# Mutating an antibody Fv against an Lrp/AsnC family regulator

The target is an Lrp/AsnC family transcriptional regulator from Paracoccaceae.

Target sequence: MTCVFVQFRCTPGQTYAVANAIWDREVVSELYSTSGEFDLIAKVYIPDEADVGHYLSERLFDIPGIQRTLTTMTFKAF

Starting Fv, numbered sequentially along each chain: VH: EVKLVESGGDLVKPGGSLKLSCAASGFTFSERGMSWVRQTPDKRLEWVATIFPDGILIYYPDSVKGRFTISRDNAKNTLYLQIDSLKSEDTAIYFCARGTGKSGFKYWGQGTSVTVSS VL: DIVMTQSPATLSVTPGDRVSLSCRASQTIGYFLHWYQQKSHESPRLLIKFVSTLVSGIPSRFSGSGSGSDFTLSINSVEPEDVGVYYCQNSYDYPLTFGGGTKLEIK

All structures and binding outcomes here are computed, not measured.

## 1. Heavy D54->G, R98->W and S103->A

In the starting design, our first parent, heavy D54 grazes target P47 and Y55, heavy R98 grazes target E26, and heavy S103 hydrogen-bonds to target D24. With these three mutations, predicted binding suffers. The variant has no reliable modelled placement, so contacts cannot identify the cause, and the parent stays.

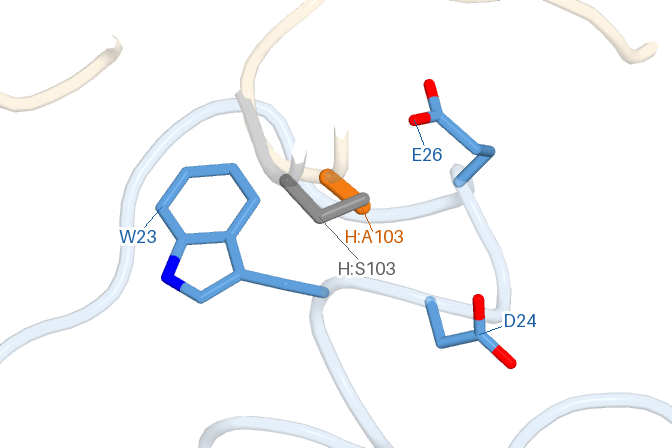
Heavy S103->A, with the old side chain gray, the new one orange, and target W23, D24 and E26 blue. In every panel, a dashed line is a polar contact in that particular model; the text goes by what most predictions agree on, which may be fewer bonds.

## 2. Heavy L57->F, T100->S and S103->T; light Y31->H

Heavy L57 rests against target Y45, while the heavy T100 backbone and heavy S103 hydrogen-bond to target E26 and D24, respectively. Light Y31 lies against target Y16 and hydrogen-bonds to target N20. Relative to the parent, predicted binding deteriorates. No trustworthy complex emerges to explain why, and all four mutations are dropped.

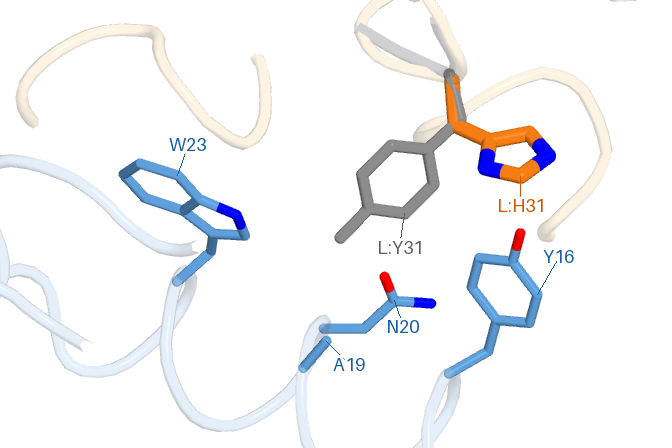
Light Y31->H, overlaid on the parent's pose, near target Y16, A19, N20 and W23.

## 3. Heavy D54->L and I56->H; light F32->L

Heavy D54 skims target P47 and Y55, heavy I56 contacts target M1, and light F32 leans on target W23. Judged against the parent, this variant's modelled hold is far firmer, and it becomes the parent.

Heavy L54 now nestles against target M1 and P47, and heavy H56 reaches target Y45 as well as M1. Light L32 only brushes target W23. Replacing a carboxylate with a hydrocarbon plausibly suits the nonpolar methionine and proline, although no mutation can be credited alone.

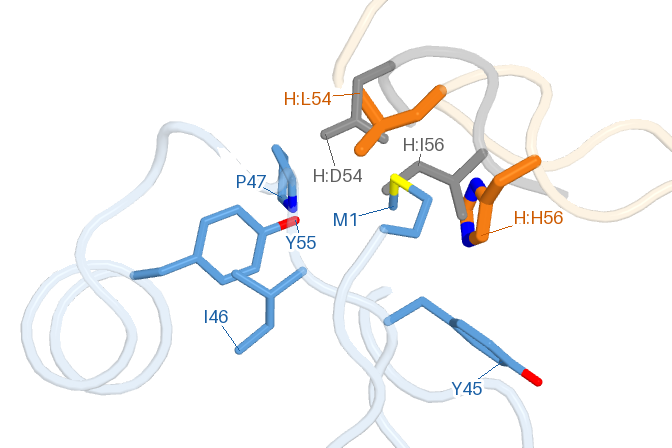
Heavy D54->L and I56->H among target M1, Y45, P47 and Y55.

## 4. Light Y31->M

Light Y31 contacts target Y16 and hydrogen-bonds to target N20. When this mutation is applied, predicted binding persists essentially unchanged. Methionine keeps the packing but loses the hydrogen bond, suggesting that the bond is dispensable. The parent retains tyrosine.

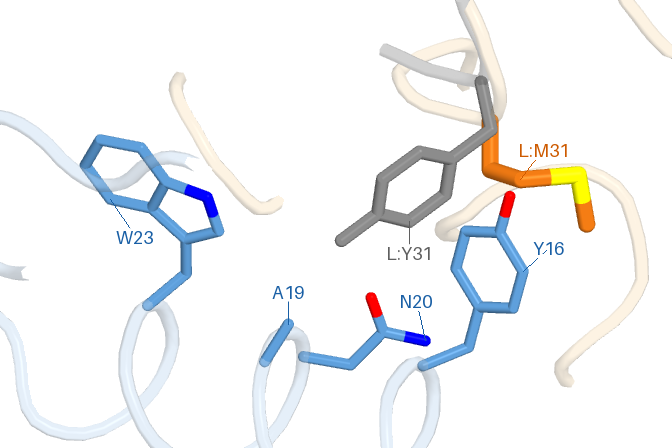
Light Y31->M beside target Y16, A19, N20 and W23.

## 5. Light F50->L

Light F50, in CDR-L2, sits against target N20 and W23. The leucine variant's predicted grip is looser than before, so phenylalanine stays.

Leucine contacts target N20 but misses W23. Elsewhere, light T53 gains a hydrogen bond to target N20, while heavy T100 loses its backbone bond to target E26. The smaller side chain probably cannot replace a ring packed against tryptophan.

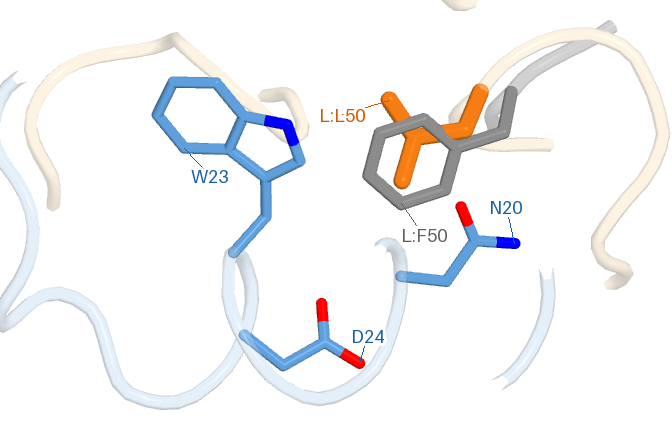
Light F50->L facing target N20, W23 and D24.

## 6. Heavy T100->N

This mutation changes a CDR-H3 residue whose backbone hydrogen-bonds to target E26. The computed outcome for binding is no appreciable change, and the parent stands. Asparagine only skirts target E26 and V28, without that bond, so this particular link may contribute little.

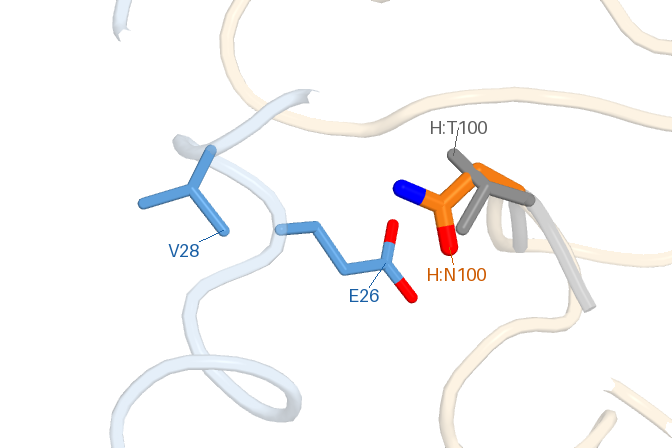
Heavy T100->N near target E26 and V28.

## 7. Heavy S103->K

Heavy S103 fits against target D24 and hydrogen-bonds to it. With lysine here, predicted binding suffers greatly, and serine stays. Lysine might seem a natural partner for aspartate, but the variant cannot be placed reliably. A likely explanation is that this close contact leaves no room for a long side chain.

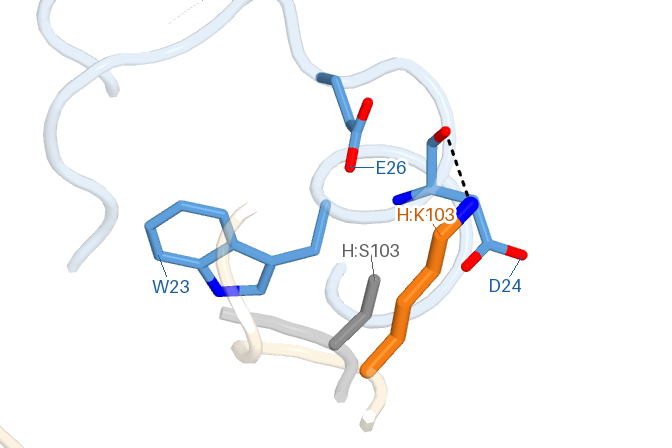
Heavy S103->K with target W23, D24 and E26.

## 8. Light F50->N

The light F50 ring spans target N20 and W23. Relative to the parent, modelled binding deteriorates, and the mutation is discarded. Like leucine, asparagine keeps contact with target N20 and loses W23. Polar and nonpolar replacements thus share a defect, strengthening the inference that reaching the tryptophan matters.

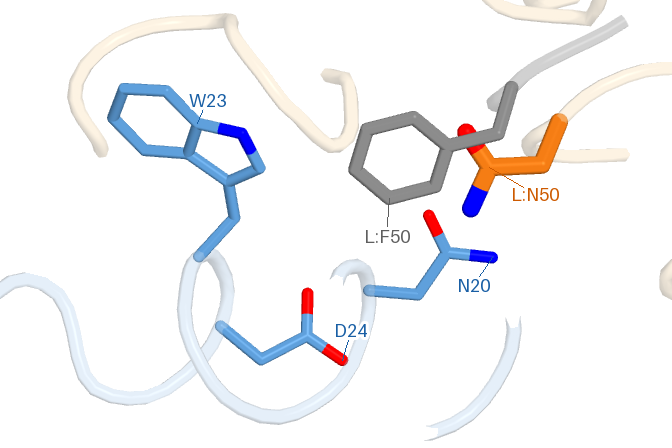
Light F50->N beside target N20, W23 and D24.

## 9. Heavy H56->D and L57->E; light Y94->H

Heavy H56 touches target M1 and Y45, heavy L57 shares that tyrosine, and light Y94 has no consistent partner. Judged against the parent, the variant's predicted hold is far looser, and it is set aside. No dependable complex forms in the model. Two adjacent carboxylates may be costly to bury against this largely nonpolar patch, but the mutations' effects cannot be separated.

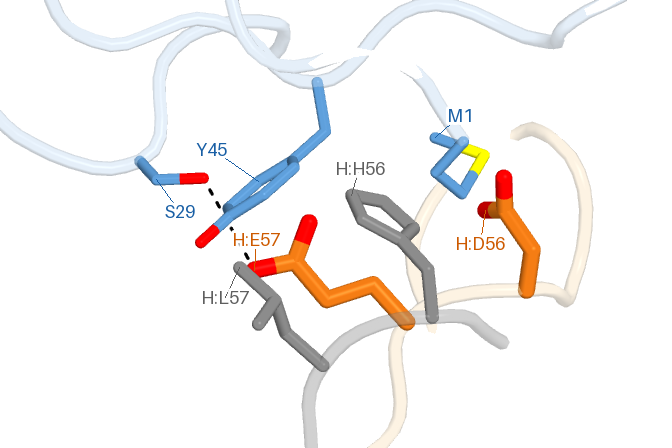
Heavy H56->D and L57->E near target M1, S29 and Y45.

## 10. Heavy P53->L and K102->F; light F50->E

Heavy P53 grazes target E26, heavy K102 lies along target W23, and light F50 covers target N20 and W23. When these mutations are applied, binding is expected to weaken sharply, so the parent stays. The bound arrangement is uncertain. Losing the light F50 ring and placing an acid near target D24 could both contribute, as could either heavy mutation.

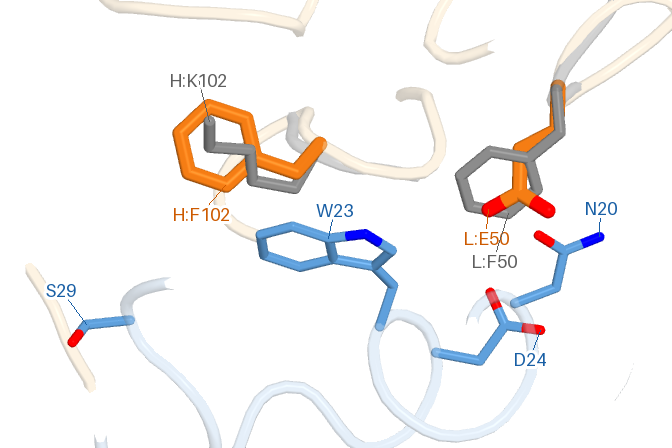
Heavy K102->F and light F50->E, overlaid on the parent's pose, with target N20, W23, D24 and S29.

## 11. Heavy K106->D

Heavy K106, in CDR-H3, makes no lasting contact with the target. The aspartate variant's predicted grip is far tighter than before, and it becomes the parent.

Aspartate makes no lasting contact either, yet the interface shifts. Heavy H56 gains packing against target P47 and a hydrogen bond to the target Y45 backbone, while heavy F52 trades target S29 for E26. Heavy R32 loses its bond to the target D24 backbone, and heavy L54 leaves target M1. The charge reversal may act indirectly through loop conformation; the contacts do not establish how.

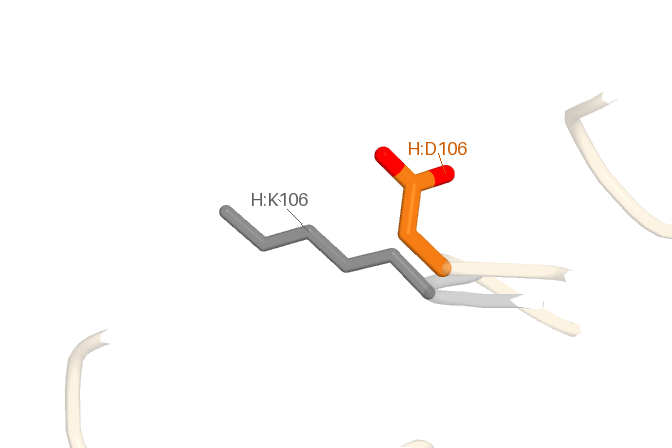
Heavy K106->D, with no target residue close enough to draw.

## 12. Heavy P53->A and T100->S; light L32->Y

Heavy P53 brushes target E26, which heavy T100 engages through packing and a backbone hydrogen bond. Light L32 now rests against target W23. The computed outcome of these mutations is a steep decline in binding, and none is kept.

Heavy A53 has no stable contact, heavy S100 adds a hydrogen bond to target E26, and light Y32 still meets target W23. However, target E26 loses its salt bridge with heavy R32 and its packing with heavy F52, and heavy H56 loses its bond to target Y45. These losses probably outweigh the local gain.

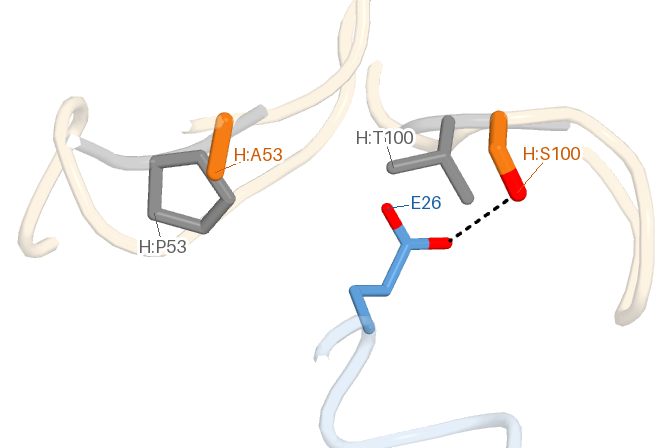
Heavy T100->S and P53->A around target E26.

## 13. Heavy L57->E, I58->T, T100->N and K102->R

Heavy L57 contacts target M1 and Y45, and heavy I58 has no regular partner. Heavy T100 engages target E26, and heavy K102 flanks target W23. With these four mutations, predicted binding improves, giving a new parent.

Heavy R102 preserves the tryptophan contact and adds a hydrogen bond to the target S29 backbone. Heavy E57 retains only target Y45, heavy T58 remains unengaged, and heavy N100 keeps the packing and backbone bond to target E26. Arginine's ability to pack while donating hydrogen bonds offers a plausible explanation, though its effect is not isolated.

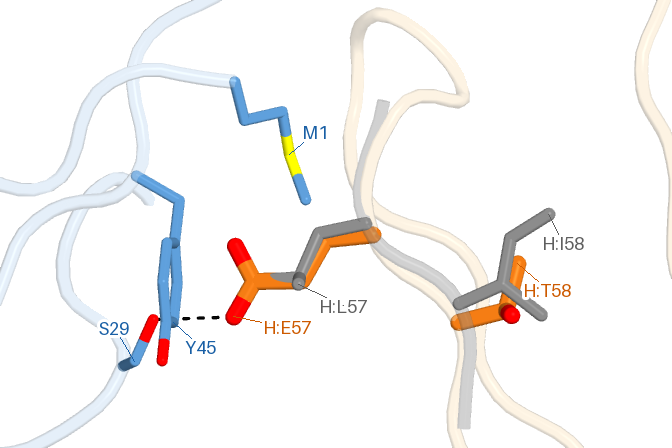
Heavy L57->E and I58->T with target M1, S29 and Y45.

## 14. Heavy G33->S, L54->H and N100->Y

The heavy G33 and N100 backbones hydrogen-bond to target E26, while heavy L54 lightly touches target P47, Y55 and R59. Relative to the parent, predicted binding deteriorates, and the variant is dropped.

Heavy S33 adds a bond to target E26, and heavy H54 meets target M1 and P47. Heavy Y100 lies against target W23 and E26 and, like heavy S103, bonds to that tryptophan's backbone. But heavy H56 loses target Y45 and P47, which may cost more than the new contacts supply.

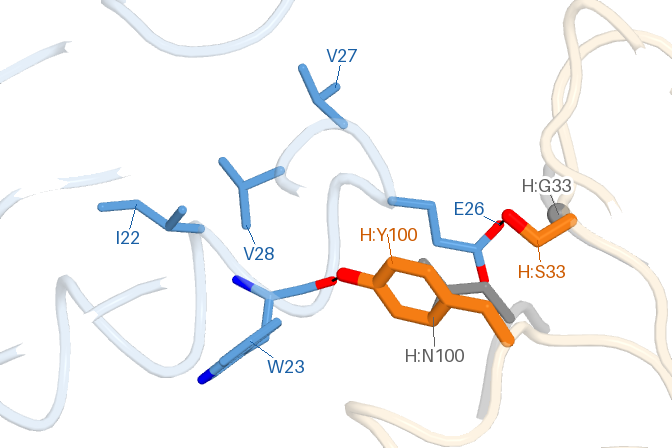
Heavy N100->Y and G33->S near target W23, E26 and V28.

## 15. Heavy F52->Y, G99->R and R102->I; light L32->G

Heavy F52 presses against target E26, which heavy G99 grazes. Heavy R102 and light L32 both contact target W23, and the arginine also bonds to the target S29 backbone. Judged against the parent, the variant's predicted hold is far looser, so the parent stays. Without a credible bound structure, lost packing around target W23 and crowding near target E26 remain conjectures.

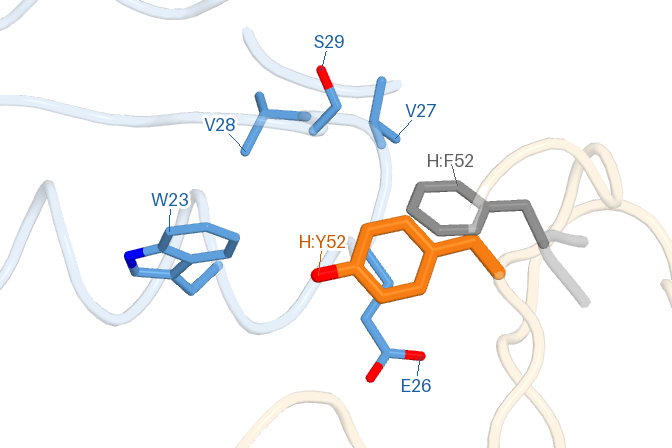
Heavy F52->Y beside target W23, E26, V28 and S29.

## What this target wants

The best design is variant 13, predicted to bind far better than the start. It carries heavy D54->L, I56->H, L57->E, I58->T, T100->N, K102->R and K106->D, plus light F32->L.

Final sequence: VH: EVKLVESGGDLVKPGGSLKLSCAASGFTFSERGMSWVRQTPDKRLEWVATIFPLGHETYYPDSVKGRFTISRDNAKNTLYLQIDSLKSEDTAIYFCARGNGRSGFDYWGQGTSVTVSS VL: DIVMTQSPATLSVTPGDRVSLSCRASQTIGYLLHWYQQKSHESPRLLIKFVSTLVSGIPSRFSGSGSGSDFTLSINSVEPEDVGVYYCQNSYDYPLTFGGGTKLEIK

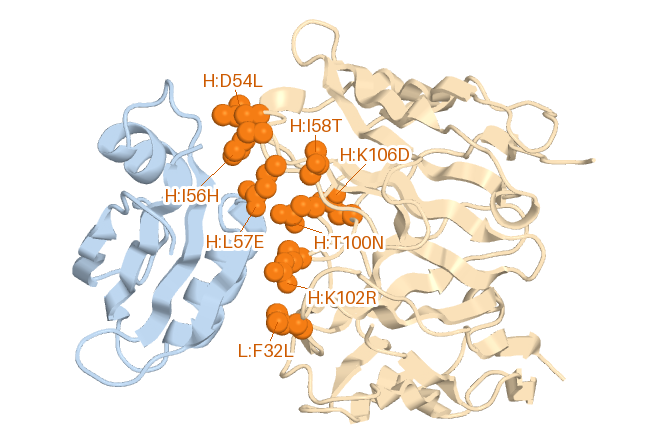
The final complex, with the target pale blue, the binder pale orange and mutated side chains as orange spheres.

The predictions favor surrounding target W23 with an aromatic ring at light 50, leucine at light 32 and a long, basic side chain at heavy 102. They pair target D24 with light K49 and the small, polar heavy S103, and target E26 with heavy R32, the heavy F52 ring and the heavy G33 and N100 backbones. Near target M1, Y45 and P47, they favor heavy H56, introduced together with heavy L54. Aspartate at heavy 106 gives the only gain traceable to one mutation, despite lacking direct contact.

Light 31 tolerates methionine, heavy 100 tolerates asparagine, and heavy 57 can carry glutamate in the final combination. The predictions disfavor removing the light F50 ring, placing lysine at heavy 103, and combinations that gain local hydrogen bonds while disrupting heavy H56 or the heavy R32 salt bridge.